Designing a nanobody against a HigA family antidote protein

The target is a bacterial addiction module antidote protein of the HigA family, the antitoxin half of a toxin-antitoxin pair.

Target sequence: MPMKNSPHPGGFVLRQCIQPLGLTITDAAAALGVTRTTLSELVNEKRGVSPEMAVRLSKVFGGSAETWLVQQAHYDLAQVQADRIKLKRLVLTERQGD

Starting nanobody: QVQLQESGGGLVQAGGSLRLSCAASGTTSSIQLYGWYRQAPGKERELVAGITIDGTAFYADSVKSRFTISRDNAKNTVYLQMNSLKPEDTAVYYCAAKLGAFSSKAYWGQGTQVTVSS

Backbone model:
């Protein structure tokens, strides 16, 4: 079973955007225009990157909003245990007129 | 590589003003964020102000309305206008630059002393 490493974008924000500048969570939240609690939940991986947050991250730290959202989508997909979902493809046959 | 050179520090009376400059050189096209930080003796370095590549500024609460950060992209220079200075603003002021979101690289200047006498 293949393993995919798709890290949560919140950890990326903390280690790649906030820590290299020595910012506190409070300072970074002010830069993003969000509450400290909102950013704390993101960097602690309790909250995902919403479209609005993606735009805010793009404006302050760079990258595109789309790149931030794709990173979140990759993380979300990696949490799904696809092998545990057992389904059959629906077979669509042409209906005979009645 | 990026090099940062601060200038404009000095001794000033309380209530006075100073303008700090930070000239960036080297491979500056990748810089996304500039910041001014300060460190007083015996204290940890703290953010004073930051400015994004698109010109959006943000400030520590202690300096809001008194300090203004700005940048001149043509000169690769960032400024900190400091008005209504207080003795509490006495510190070494550092310029910092952060590359894009997908790099952990940050660059720091050597610092410039600001001393505010009462």
């Amino acid at each position: 079973m293949p393993m995919k490493n798709s890290p949560h974008p919140g950890g990326f924000v903390l280690r790649q955007c906030i820590q290299p500048l020595g910012l506190t969570i409070t300072d970074a939240a002010a830069a993003l225009g969000v509450t400290r609690t909102t950013l704390s939940e993101l960097v602690n991986e309790k909250r995902g990157v919403s479209p609005e947050m993606a735009v805010r991250l793009s404006k302050v730290f760079g990258g595109s909003a789309e790149t931030w959202l794709v990173q979140q989508a990759h993380y979300d997909l990696a949490q799904v245990q696809a092998d545990r979902i057992k389904l059959k493809r629906l077979v669509l046959t042409e209906r005979q007129g009645d | 590589q990026v090099q940062l050179q601060e200038s404009g520090g000095g001794l000033v009376q309380a209530g006075g003003s100073l303008r700090l400059s930070c000239a960036a050189s080297g491979t500056t096209s990748s810089i996304q964020l500039y910041g001014w930080y300060r460190q007083a003796p015996g204290k940890e370095r703290e953010l004073v102000a930051g400015i994004t590549i698109d010109g959006t500024a943000f400030y520590a609460d202690s300096v809001k309305s008194r300090f203004t950060i700005s940048r001149d992209n043509a000169k690769n220079t960032v400024y900190l206008q400091m008005n209504s200075l207080k003795p509490e603003d006495t510190a070494v002021y550092y310029c910092a630059a952060k590359l894009g979101a997908f790099s952990s690289k940050a660059y720091w200047g050597q610092g410039t002393q600001v001393t505010v006498s009462s």

The target site is largely helical, taking in Phe12, Gln16, Pro20, Leu21, Asp27, Ala31, Lys59, Val60, Phe61, Thr67 and Trp68, with Leu23, Gly62 and Gly63 in loops. Numbering runs sequentially along each chain and follows no antibody scheme. All structures and outcomes here are computed, not measured. Each round mutates the working design, the best so far, and is compared with it.

1. In the binder's CDR3, Lys98 hydrogen-bonds to the backbone of target Gln16 and rests against Pro20 and Leu21. What does K98L do to predicted binding?

Prediction: It impairs binding, and the model cannot place the binder reliably. Leucine is greasy like lysine's stem but lacks its amine, so the missing hydrogen bond may be responsible.

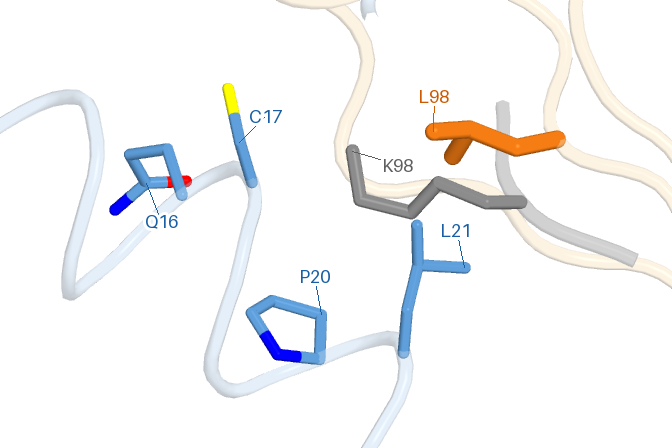
K98L beside target Gln16, Pro20 and Leu21, with the old side chain gray, the new one orange and the target's residues blue. Dashes in these pictures mark polar contacts in a single prediction; the text counts only contacts that most of the models share.

2. Binder Thr56, in CDR2, makes no steady contact, while Phe102, in CDR3, lies against target Phe12 and Thr67. Is T56V with F102Y expected to improve binding, or is it a liability?

Prediction: The pair is a liability. No dependable complex emerges, and the blame cannot be assigned to either mutation.

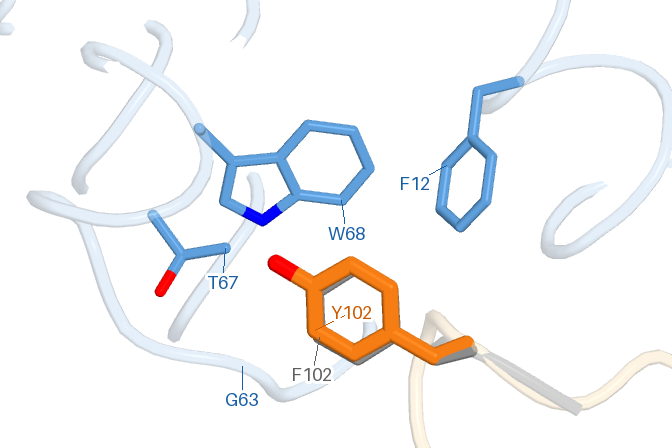
F102Y with target Phe12, Thr67 and Trp68.

3. Does F102A, at the same position beside target Phe12 and Thr67, strengthen modelled binding?

Prediction: No, binding gets weaker, and the binder's position becomes uncertain. A methyl group probably cannot cover the surface that the aromatic ring did.

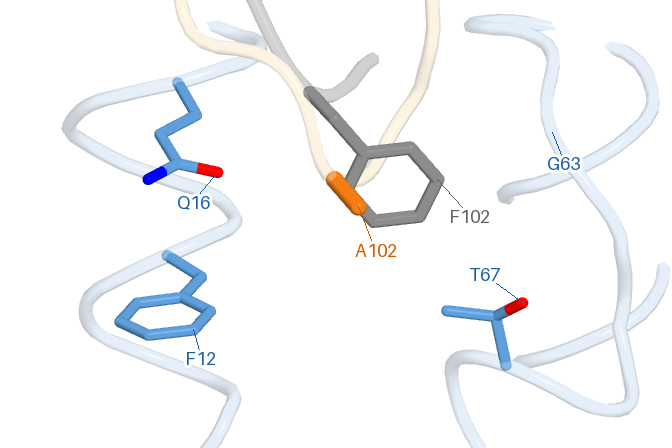
F102A with target Phe12 and Thr67.

4. Binder Ser104, in CDR3, hydrogen-bonds through its backbone to target Gln16. Is S104G predicted to strengthen or weaken binding?

Prediction: Neither; binding stays about the same, and Ser104 is kept. Glycine makes the same backbone bond, which suggests the side chain adds little.

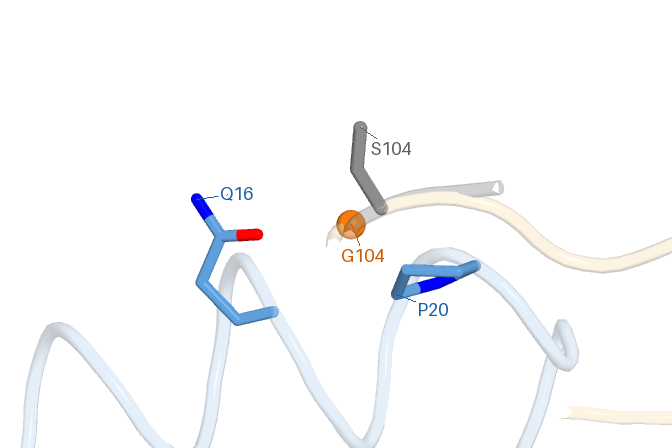
S104G with target Gln16 and Pro20.

5. Binder Ser103, in CDR3, only grazes target Gln16. What does S103Y do to predicted binding?

Prediction: It impairs binding, leaving no trustworthy arrangement. The bulky ring may disturb the loop, though the contacts do not establish a cause.

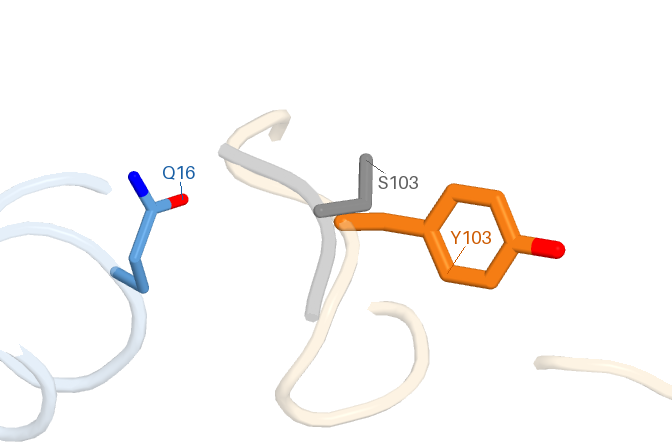
S103Y with target Gln16.

6. In CDR3, binder Ala101 shares a backbone-to-backbone hydrogen bond with target Phe61 and nestles against it and Gly62, while binder Ala106 touches target Pro20. Is A101I with A106V an expected improvement or a liability?

Prediction: It is a liability, and the docking becomes unreliable. Either larger, branched side chain could crowd a close fit.

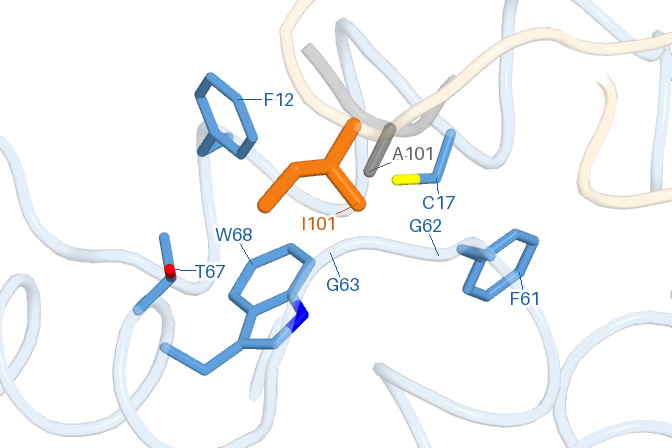
A101I with target Phe61, Gly62, Gly63 and Trp68.

7. Binder Lys98 bonds to the target's Gln16 backbone, and Ala101 to its Phe61 backbone. Does K98L with A101P strengthen modelled binding?

Prediction: No, binding gets weaker, with no convincing complex. K98L is already unfavorable alone, so this says little about proline.

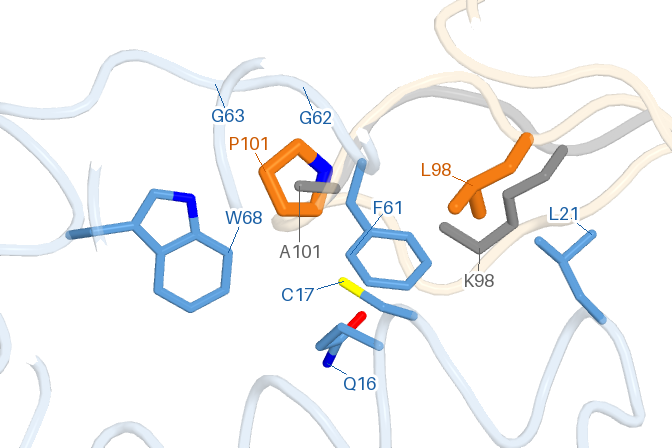
A101P and K98L with target Gln16, Leu21, Phe61 and Gly62.

8. Binder Ala101 sits on target Phe61 and Gly62, and Phe102 on target Phe12 and Thr67. Is A101P with F102Y predicted to strengthen or weaken binding?

Prediction: It strengthens binding greatly, and both mutations enter the working design. Pro101, lacking a backbone NH, gives up the Phe61 bond, but its backbone now bonds to target Gln16 and it packs against Gly62, Gly63 and Trp68. Tyr102 keeps target Phe12 and leaves Thr67. Elsewhere, binder Gln32 meets target Phe61, and Ser104 loses its bond to Gln16. Proline may stiffen CDR3 in a well-fitting shape, but neither mutation is tested alone, so the credit belongs to the pair.

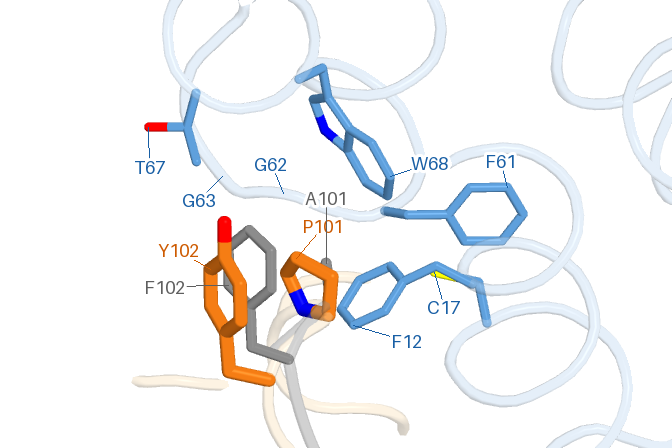
A101P and F102Y with target Phe12, Gly62, Gly63 and Trp68.

9. Binder Tyr102 leans on target Phe12. What does Y102K do to predicted binding?

Prediction: It impairs binding severely, and the model settles on no clear placement. Together with the alanine result, this suggests that Phe12 favors an aromatic partner.

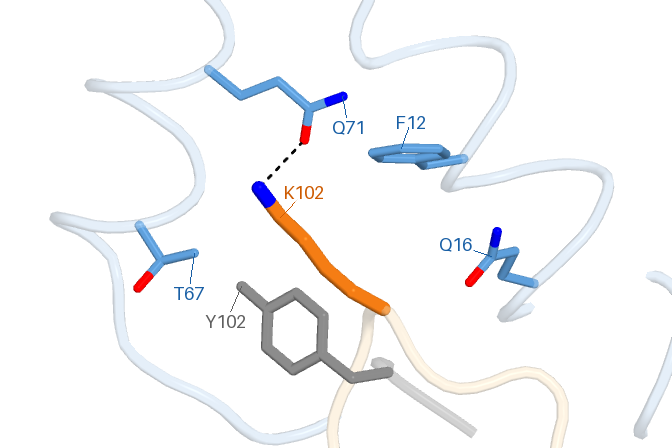
Y102K with target Phe12, Gln16 and Thr67.

10. Binder Lys98 still bonds to the target's Gln16 backbone and lies along Pro20 and Leu21. Is K98Q expected to improve binding, or is it a liability?

Prediction: It is a serious liability, with no reliable docking. Glutamine can donate hydrogen bonds but is shorter and uncharged. Since leucine also fares poorly, lysine's reach and charged tip probably matter.

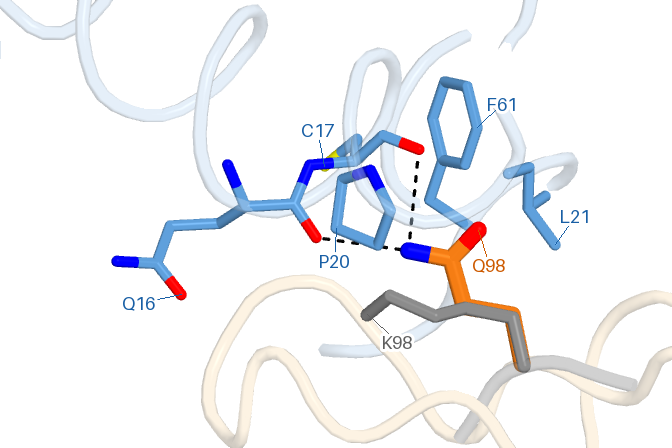
K98Q with target Gln16, Pro20 and Leu21.

11. Binder Gly100, in CDR3, just brushes target Phe61. Does G100Q strengthen modelled binding?

Prediction: No, binding gets much weaker, and the binder has no well-defined position. There may be no room for a side chain, or the loop may need backbone angles that favor glycine.

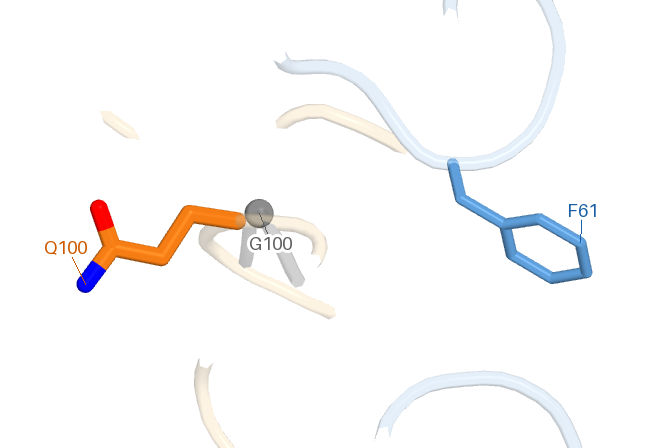
G100Q with target Phe61.

12. Binder Thr52, in CDR2, rests on target Val60. Is T52S predicted to strengthen or weaken binding?

Prediction: It strengthens binding and joins the working design. Ser52 keeps the Val60 contact and adds a hydrogen bond to the backbone of target Lys59. Shedding the methyl group plausibly lets the hydroxyl approach that backbone.

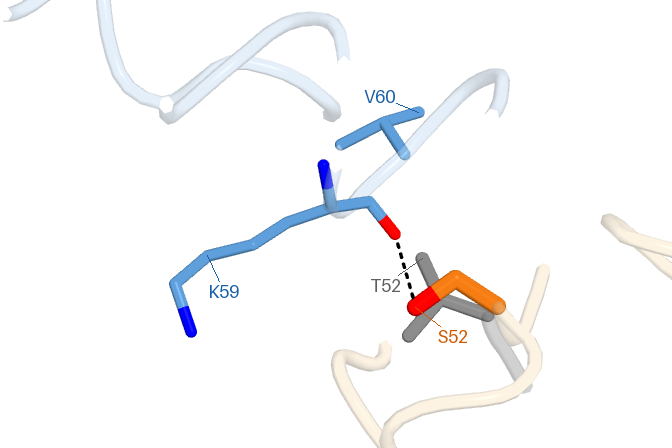
T52S with target Lys59 and Val60.

13. Binder Thr56 now lightly touches target Ala31. What does T56V do to predicted binding?

Prediction: It enhances binding and is carried forward. Val56 packs against target Val60, although binder Asp54 loses a salt bridge with target Lys59. Replacing a hydroxyl with a methyl likely suits this nonpolar patch. The same mutation belongs to the unfavorable pair in round 2, so its value may depend on the rest of the binder.

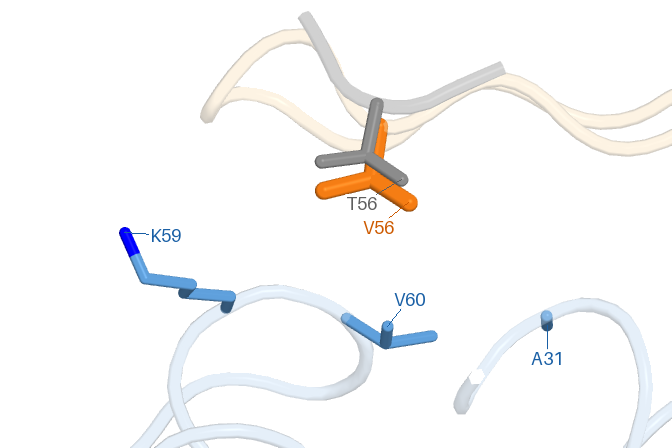
T56V with target Ala31, Lys59 and Val60.

14. Binder Ser104 now only skims target Gln16 and Pro20. Is S104T an expected improvement or a liability?

Prediction: Neither; it is neutral, and serine stays. Threonine packs against both residues without clear benefit. As with glycine, the position seems tolerant of small side chains.

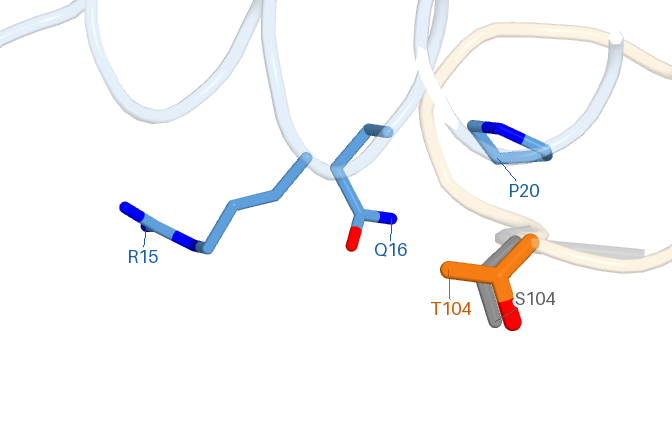
S104T with target Gln16 and Pro20.

15. Binder Gly100 remains in faint contact with target Phe61. Does G100S strengthen modelled binding?

Prediction: No, binding gets much weaker. Ser100 makes no lasting contact, and the interface shifts. Binder Leu33, Leu47 and Val56 lose target Phe61, Asp27 and Val60 respectively, and binder Asp61 nears the like-charged target Asp27. Binder Gln32 gains a bond to the target's Gly63 backbone and Phe58 meets target Leu23, apparently without compensating. Like glutamine, even small serine seems unable to stand in for glycine.

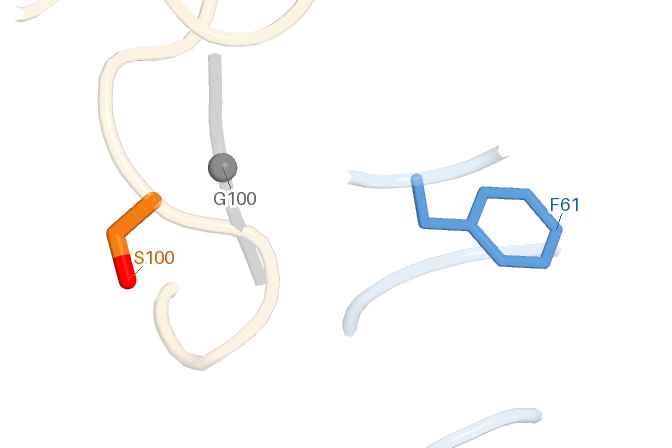
G100S with target Phe61.

16. Binder Asp54, in CDR2, packs against target Lys59. Is D54S predicted to strengthen or weaken binding?

Prediction: It weakens binding greatly. Yet Ser54 keeps that packing and adds a hydrogen bond to the Lys59 backbone, while binder Tyr102 gains target Thr67. The contacts do not explain the drop; losing a negative charge near the lysine is one possibility.

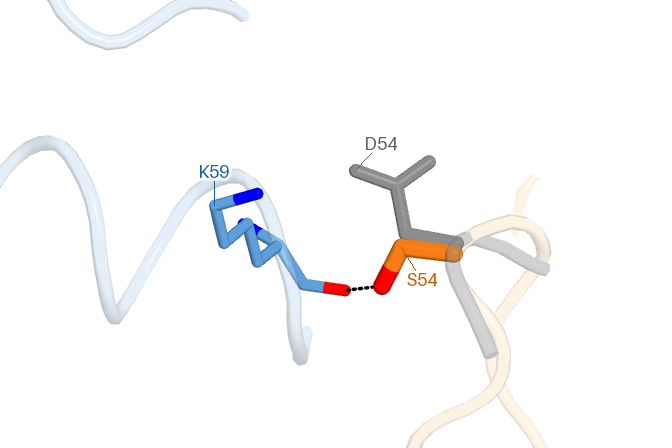
D54S with target Lys59.

The best design comes from round 13 and carries T52S, T56V, A101P and F102Y. It has a confidently modelled interface and is predicted to bind far better than the starting nanobody.

Final sequence: QVQLQESGGGLVQAGGSLRLSCAASGTTSSIQLYGWYRQAPGKERELVAGISIDGVAFYADSVKSRFTISRDNAKNTVYLQMNSLKPEDTAVYYCAAKLGPYSSKAYWGQGTQVTVSS

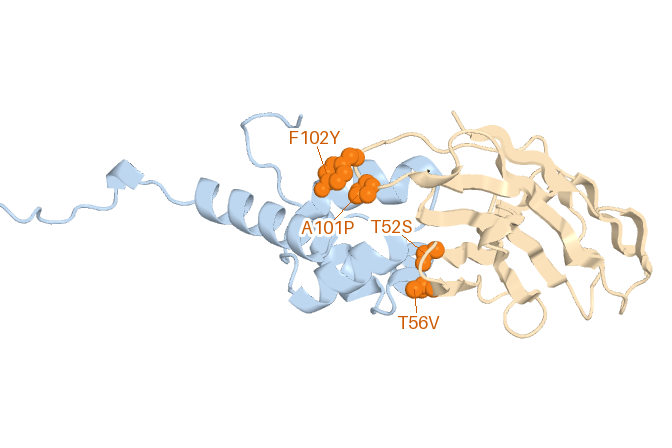
The final complex, with the target pale blue, the binder pale orange and the side chains that differ from the start as orange spheres.

In CDR3, the predictions favor lysine at 98 reaching the target's Gln16 backbone, glycine at 100, and proline at 101 against target Gly62, Gly63 and Trp68, paired with tyrosine at 102 on target Phe12. In CDR2, they favor serine at 52 bonding to the target's Lys59 backbone, aspartate at 54 beside that lysine, and valine at 56 on target Val60. Binder Leu33, Tyr37 and Trp108 gather around target Leu21, while Leu47 covers target Leu23 and Asp27 and Phe58 covers target Ala31, though none of these binder positions is varied.

The predictions disfavor replacing Lys98 with leucine or glutamine, adding a side chain at 100, removing the ring at 102, and putting tyrosine at 103 or serine at 54. Small substitutions at 104 make little difference, and extra contacts alone do not guarantee better predicted binding.